Q: A leucine flanked by two acidic residues sits on a loop at the binding site of our target, the ComN-like post-transcriptional regulator from Bacillales. How does a 63-residue minibinder meet this surface?

Target: MIVLSYVKQPTQIDIIDKLKHVLSGSLSREEFSIWAYRWVENFDNRNQLSSIENEVHSNLIFLLAIDLEIEPTVYFHGDEEIAEWIGEVKKGKPLS

Starting binder: SKEERIAELKSEIDSKTKYSAGLRVQLDESTSGEEEEDAREDIAYMASVFIAIFREIAALEAQ

Predicted complex (target, then binder):
Amino acid sequence: MIVLSYVKQPTQIDIIDKLKHVLSGSLSREEFSIWAYRWVENFDNRNQLSSIENEVHSNLIFLLAIDLEIEPTVYFHGDEEIAEWIGEVKKGKPLS
Amino acid sequence: SKEERIAELKSEIDSKTKYSAGLRVQLDESTSGEEEEDAREDIAYMASVFIAIFREIAALEAQ
Repeated sequence: MIVLSYVKQPTQIDIIDKLKHVLSGSLSREEFSIWAYRWVENFDNRNQLSSIENEVHSNLIFLLAIDLEIEPTVYFHGDEEIAEWIGEVKKGKPLS
Repeated sequence: SKEERIAELKSEIDSKTKYSAGLRVQLDESTSGEEEEDAREDIAYMASVFIAIFREIAALEAQ
């Protein structure tokens, strides 16, 4: 069976676009987190990452927090924070 | 220092967030009620861990 290895790895622009979809409601926080987790695992398994890939990797790790809940249906991070994260990624600032 | 402790806690958040995200993937992929219940229990436990860490950061920032 052929493993689909052709999926293009995420860029900072892809992160921004998906975060915008979370804010609009077209992508759930849980769907974003699952997507981010699979790429974090992919980057973890590489021998070397470029400087830009390291920045994306670091941002994805931080963004795994997007669906953390204090209790069912109550998130640690609100939509205002997500909007701030979009701004920081656009400016090239590391998320922290 | 306060800044060093906050940095340590943020690093701990990153590692624990990665672990918790793995639980979410496990839940999404679970094929039995027992696996689903176990994953949900672990996710709920991690919420209490994050609450404690965020509270400590907030207390340090208020100093």

A: That leucine is target L68, and the binder's second helix rests on it and on nearby F76. The first helix lies across target I34, Y37, I61, L64 and A65, with salt bridges at the margins. All structures and binding changes here are computed, not measured.

Q: In the first helix, binder T17 touches target L64 and A65, and binder A21 touches target Y37 and L64. Does binding survive T17F with A21V intact?

A: No, it is predicted to weaken sharply, and no reliable pose emerges. The added bulk may crowd target L64, but neither substitution can be blamed alone.

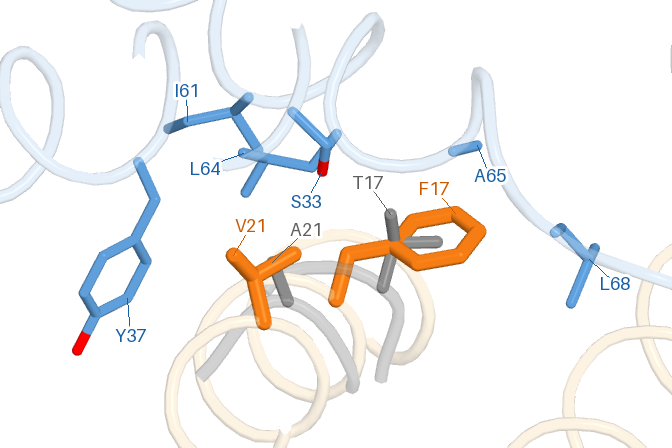
T17F and A21V near target Y37, L64 and A65, with old side chains gray, new ones orange and target residues blue. The close-ups each come from a single predicted structure, whose polar contacts are dashed; a bond that most other predictions lack is treated as absent in the text.

Q: Binder V25 rests on target I34 and Y37, while binder A47, in the second helix, grazes target E69, I70 and F76. Is the effect of V25I with A47I on affinity positive, negative, or null?

A: Strongly negative, in the prediction. The variant cannot be placed with confidence. Both side chains grow, so one may outgrow the available space.

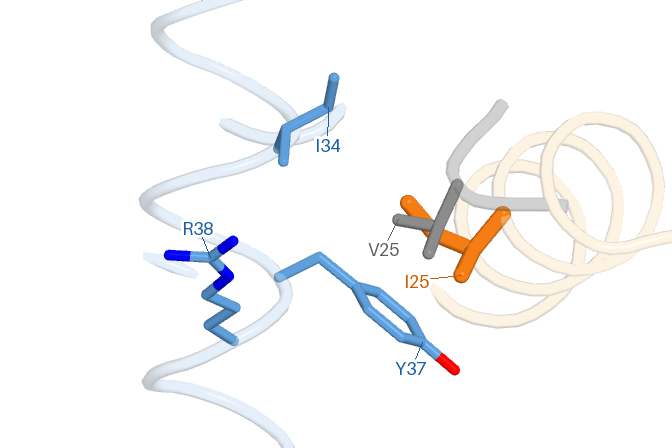
V25I beside target I34, Y37 and R38.

Q: Consider K10A, at a first-helix lysine that only brushes target S96. Does it raise, lower, or preserve binding?

A: It lowers predicted binding greatly, leaving the pose uncertain. So faint a contact does not explain so large a loss.

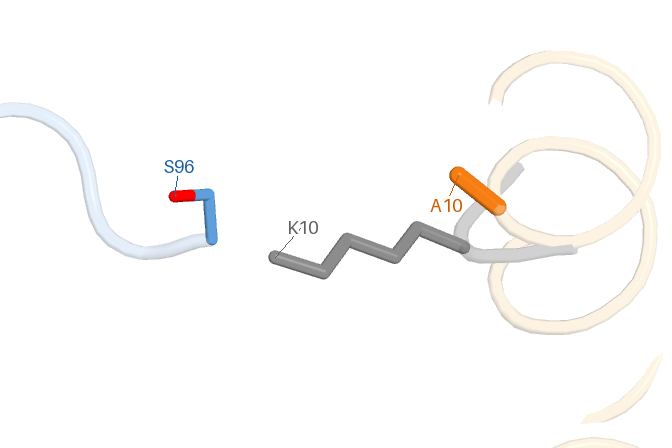
K10A beside target S96.

Q: Binder S20 skims target L68, and binder A47 skims target E69, I70 and F76. Relative to the running best, still the starting design, would S20W with A47I be expected to raise or lower binding?

A: Lower it, most likely by a lot, with no dependable pose. Tryptophan may be too large beside the loop, though A47I appears in both this and an earlier losing pair and could be responsible.

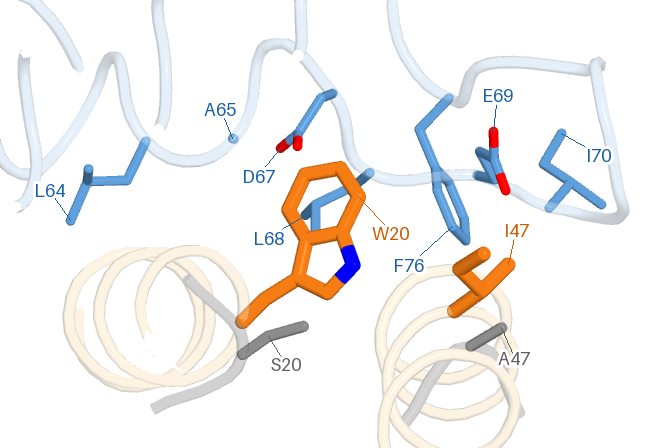
S20W and A47I laid onto the earlier design's pose, near target L68, E69, I70 and F76.

Q: Binder G22 lightly meets target Y37, and binder F54, in the second helix, leans on target F76. Does binding survive G22R with F54I intact?

A: No, modelled binding weakens, and the arrangement is unclear. Losing contact between two aromatic rings could matter, as could forcing a long side chain in where there was none.

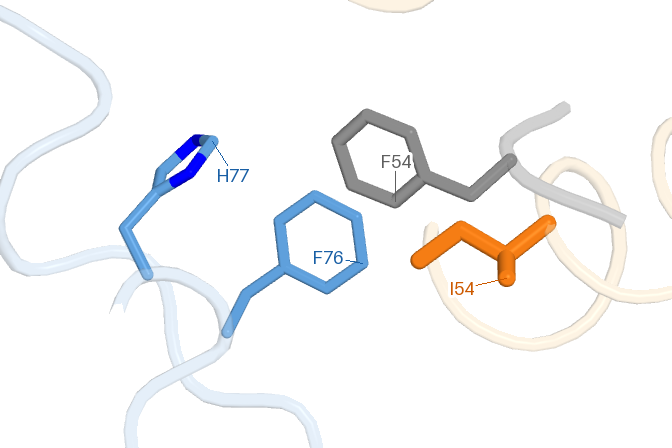
F54I beside target F76 and H77.

Q: Binder A21 sits against target Y37 and L64, and binder V25 against target I34 and Y37. Is the effect of A21G with V25P positive, negative, or null?

A: Negative, with a large predicted loss and no settled pose. Glycine loosens a helix and proline interrupts its backbone hydrogen bonds, so the pair probably disturbs the first helix where it crosses target Y37.

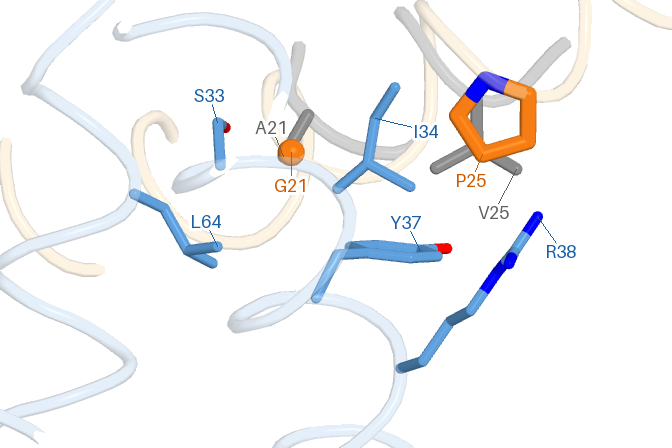
A21G and V25P laid onto the earlier design's pose, near target I34, Y37 and L64.

Q: Consider R24K, where the binder's first-helix arginine forms salt bridges with target D67 and E69. Does it raise, lower, or preserve binding?

A: It lowers computed binding, and the new contacts are uncertain. The charge is unchanged, which suggests that these acids favor arginine's longer reach and broad hydrogen-bonding tip.

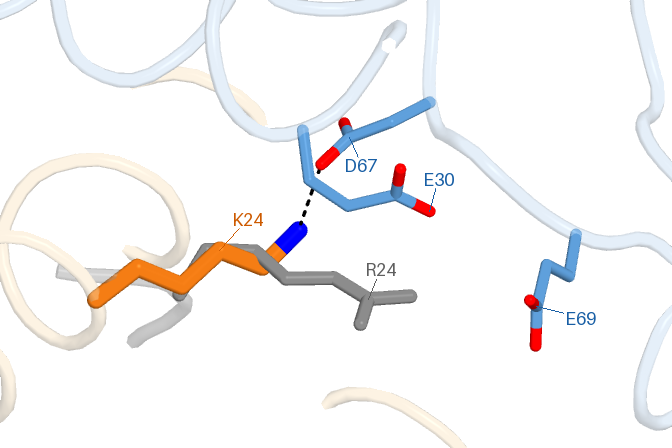
R24K among target E30, D67 and E69.

Q: Binder D14 touches target I61, and binder A21 touches target Y37 and L64. Would D14L with A21L be expected to raise or lower binding relative to the running best?

A: Lower it, most likely. Leucines might seem suited to those nonpolar neighbors, but without a trustworthy pose the cause stays open.

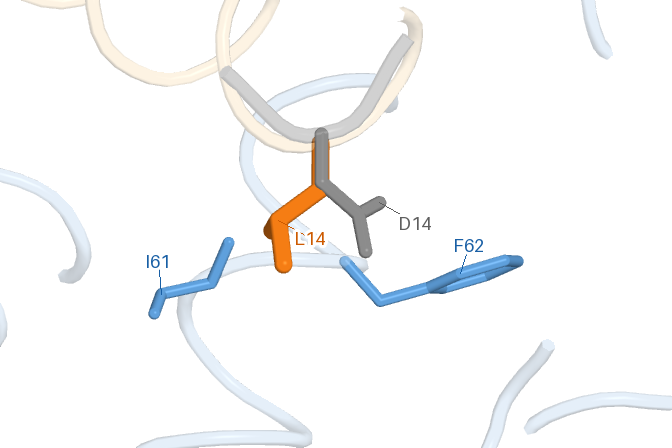
D14L laid onto the earlier design's pose, beside target I61 and F62.

Q: Binder K18 lies along target V40 and L64 and forms a salt bridge with target D44. Does binding survive K18Q intact?

A: No, it is predicted to fall steeply, with no clear placement on the target. Glutamine is neutral, so the missing charge opposite target D44 is the likely cause.

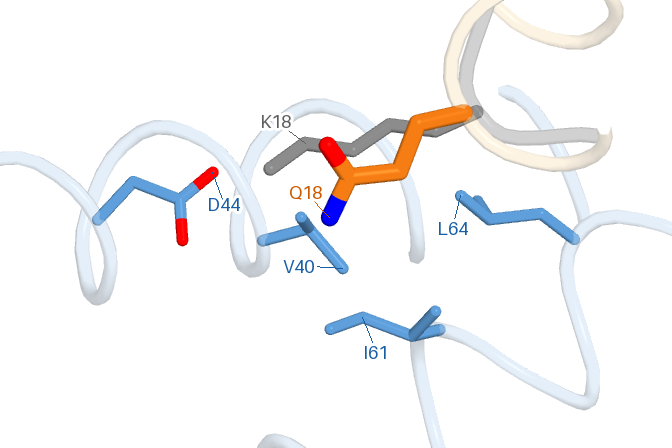
K18Q among target V40, D44, I61 and L64.

Q: Binder F50, in the second helix, presses on target L68 and F76. Is the effect of F50I on affinity positive, negative, or null?

A: Positive, with a large predicted gain, and this variant becomes the running best. Binder I50 keeps target L68 and gives up F76. Meanwhile binder I51 gains target L68 and I70, and binder F54 also reaches L68. The smaller side chain probably lets the whole helix settle against the loop.

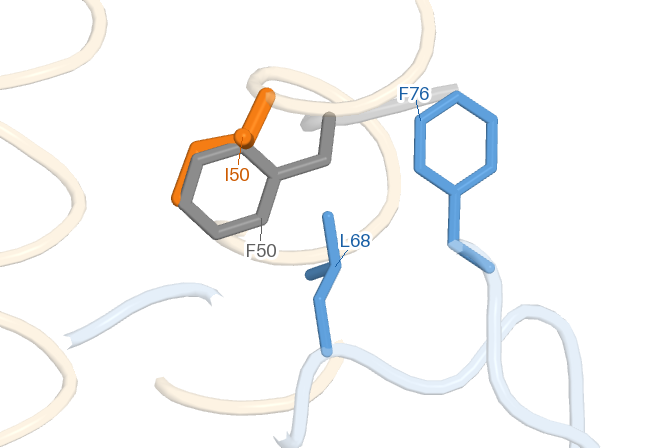
F50I beside target L68 and F76.

Q: Consider T17I on that background, where the binder's threonine meets target L64 and A65. Does it raise, lower, or preserve binding?

A: It roughly preserves predicted binding, so threonine stays. Isoleucine keeps the same partners. Binder F54 gains target F62 and A65 while binder K18 loses target L64, changes that may offset each other.

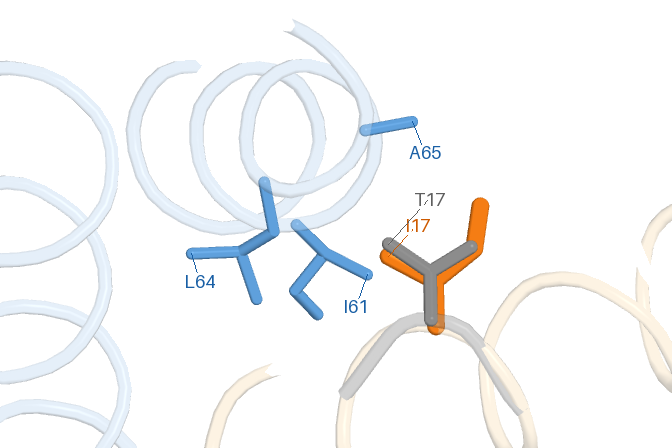
T17I beside target I61, L64 and A65.

Q: Binder K18 still touches target V40 and L64 and pairs with D44. Relative to the running best, would K18R be expected to raise or lower binding?

A: Neither; it would likely leave binding about the same, and lysine stays. Arginine holds the salt bridge to target D44 while shifting its packing to I61. Taken with K18Q, this suggests that positive charge matters more here than exact shape.

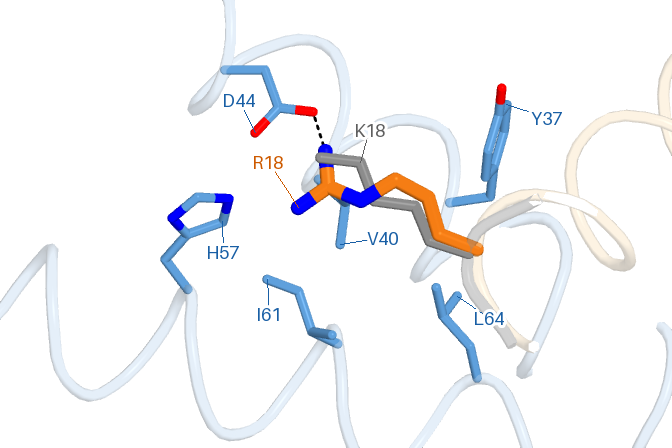
K18R among target V40, D44, I61 and L64.

Q: Binder I13, in the first helix, has no consistent contact with the target. Does binding survive I13R intact?

A: Yes, and it is predicted to improve, so I13R joins F50I in the running best. The arginine lies against target F62, binder K10 gains a hydrogen bond to target S96, and binder F54 adds target F62 and A65. No new salt bridge appears, so the benefit plausibly comes from reaching the aromatic ring and extending the interface.

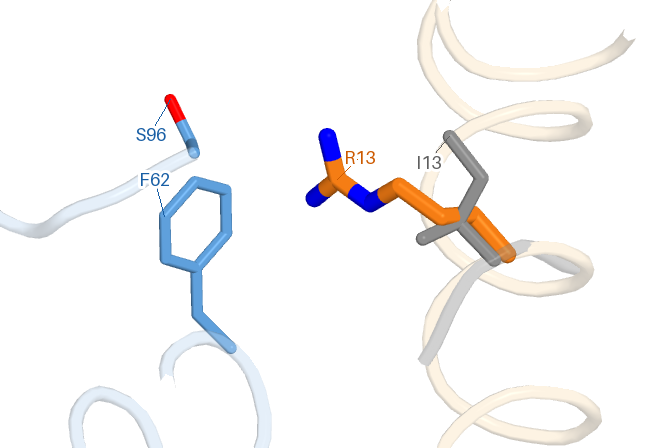
I13R beside target F62 and S96.

Q: Binder T17 remains against target L64 and A65. Is the effect of T17L on affinity positive, negative, or null?

A: About null, as modelled, and it is not carried forward. Leucine touches the same residues, while binder K18 trades target L64 for I61. As with isoleucine, a more hydrophobic side chain seems to add little here.

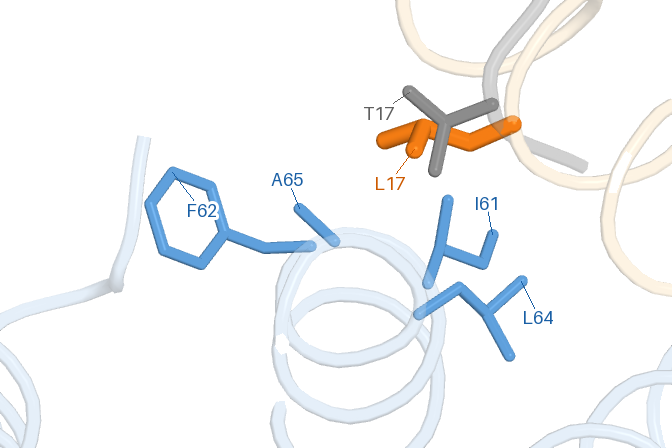
T17L among target I61, F62, L64 and A65.

Q: Consider A21R, at the binder alanine against target Y37 and L64. Does it raise, lower, or preserve binding?

A: It more or less preserves computed binding, and alanine stays. Arginine keeps target Y37, hydrogen bonds to S33 and forms a salt bridge with D67. However, binder R24 loses a hydrogen bond to the backbone of target L64, binder E29 loses its salt bridge to target R38, and binder D28 comes near the like-charged target E30. The gains and costs appear to cancel.

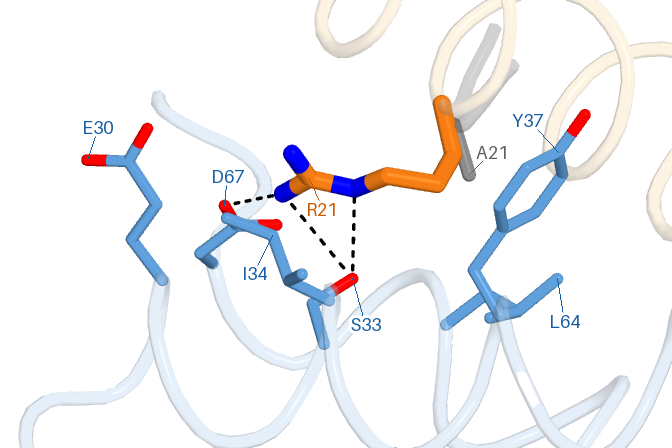
A21R among target E30, S33, Y37, L64 and D67.

Q: In the running best, neither binder S20 in the first helix nor binder A39 in the second keeps a steady hold on the target. Would S20H with A39L be expected to raise or lower binding?

A: Raise it, most likely, and both enter the running best. The histidine rests on target L68, and binder V25 gains target I34, although the links from binder R24 to the target L64 backbone and from binder E29 to target R38 are lost. Binder L39 has no lasting target contact. Histidine offers the more visible explanation, but leucine could act within the binder, and the two are not separated.

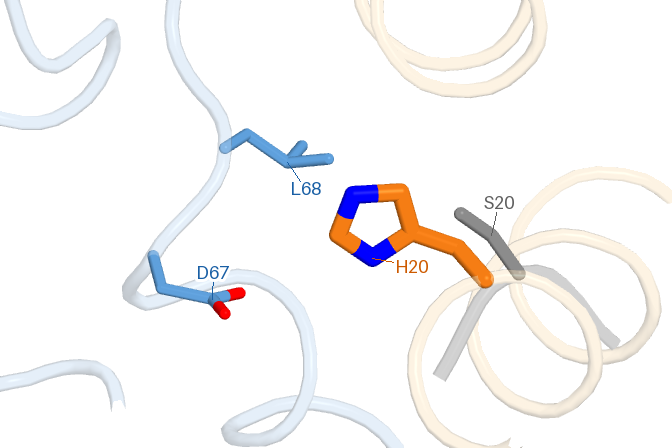
S20H beside target D67 and L68.

Q: Binder V25 contacts target I34 and Y37, and binder I50 contacts target L68. Does binding survive V25D with I50Q intact?

A: No, predicted binding drops heavily, and the running best stands. No credible pose emerges. Both substitutions put polar groups against nonpolar surface, probably costing them water without offering partners in return, though their shares are unknown.

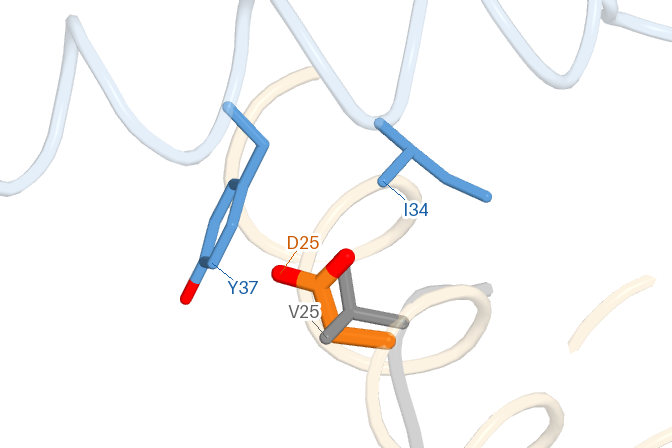
V25D laid onto the earlier design's pose, beside target I34 and Y37.

Q: Binder H20 sits on target L68. Is the effect of H20K on affinity positive, negative, or null?

A: Essentially null in the prediction, so histidine stays. Lysine keeps target L68 and adds a salt bridge with D67. That acid already pairs with binder R24, which may limit the value of another positive charge.

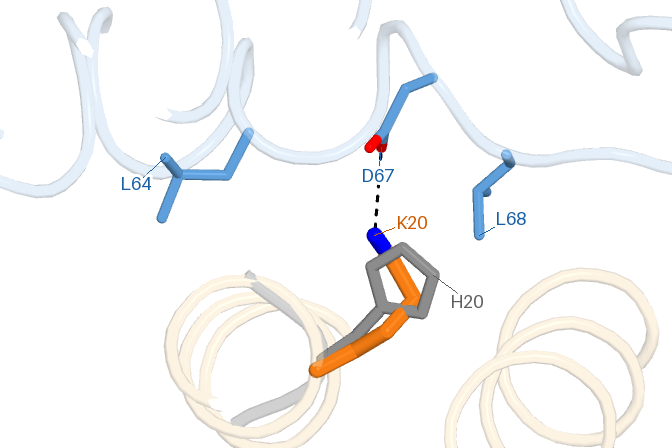
H20K beside target L64, D67 and L68.

Q: Which design comes out best overall?

A: The one carrying I13R, S20H, A39L and F50I. It is predicted to bind far better than the start, and its interface is modelled with confidence.

Its sequence: SKEERIAELKSERDSKTKYHAGLRVQLDESTSGEEEEDLREDIAYMASVIIAIFREIAALEAQ

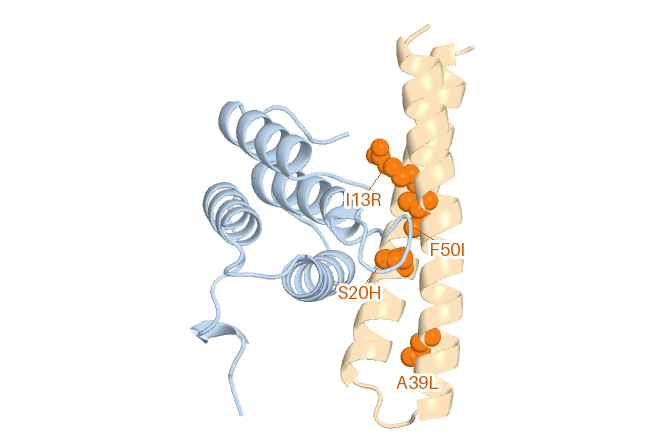
The whole final complex, with the target pale blue, the binder pale orange and the side chains that differ from the start as orange spheres.

Q: What does this target want from a binder?

A: The predictions favor a hydrophobic middle with positive charges placed beside the target's acids. On the first helix, that means lysine or arginine at binder position 18 for target D44, and arginine over lysine at 24 for target D67. They also favor keeping lysine at 10, near target S96, and placing arginine at 13 to reach target F62.

Around target L68, fit appears to matter more than size. Isoleucine is much preferred to phenylalanine at binder position 50, with binder I51 and F54 covering target L68 and F76. Histidine and lysine serve about equally at binder position 20. Position 17 accepts threonine, isoleucine or leucine against target L64 and A65, and position 21 accepts alanine or arginine beside target Y37. Valine remains the supported choice at binder position 25, against target I34 and Y37.

The predictions argue against removing the positive side chains at binder positions 10 and 18. With less certainty, because the substitutions come in pairs, they also disfavor helix breakers at 21 and 25, polar residues at 25 and 50, phenylalanine at 17, tryptophan at 20 and isoleucine at 47. An extra salt bridge does not by itself improve predicted binding, so each substitution is best judged together with what its neighbors gain or lose.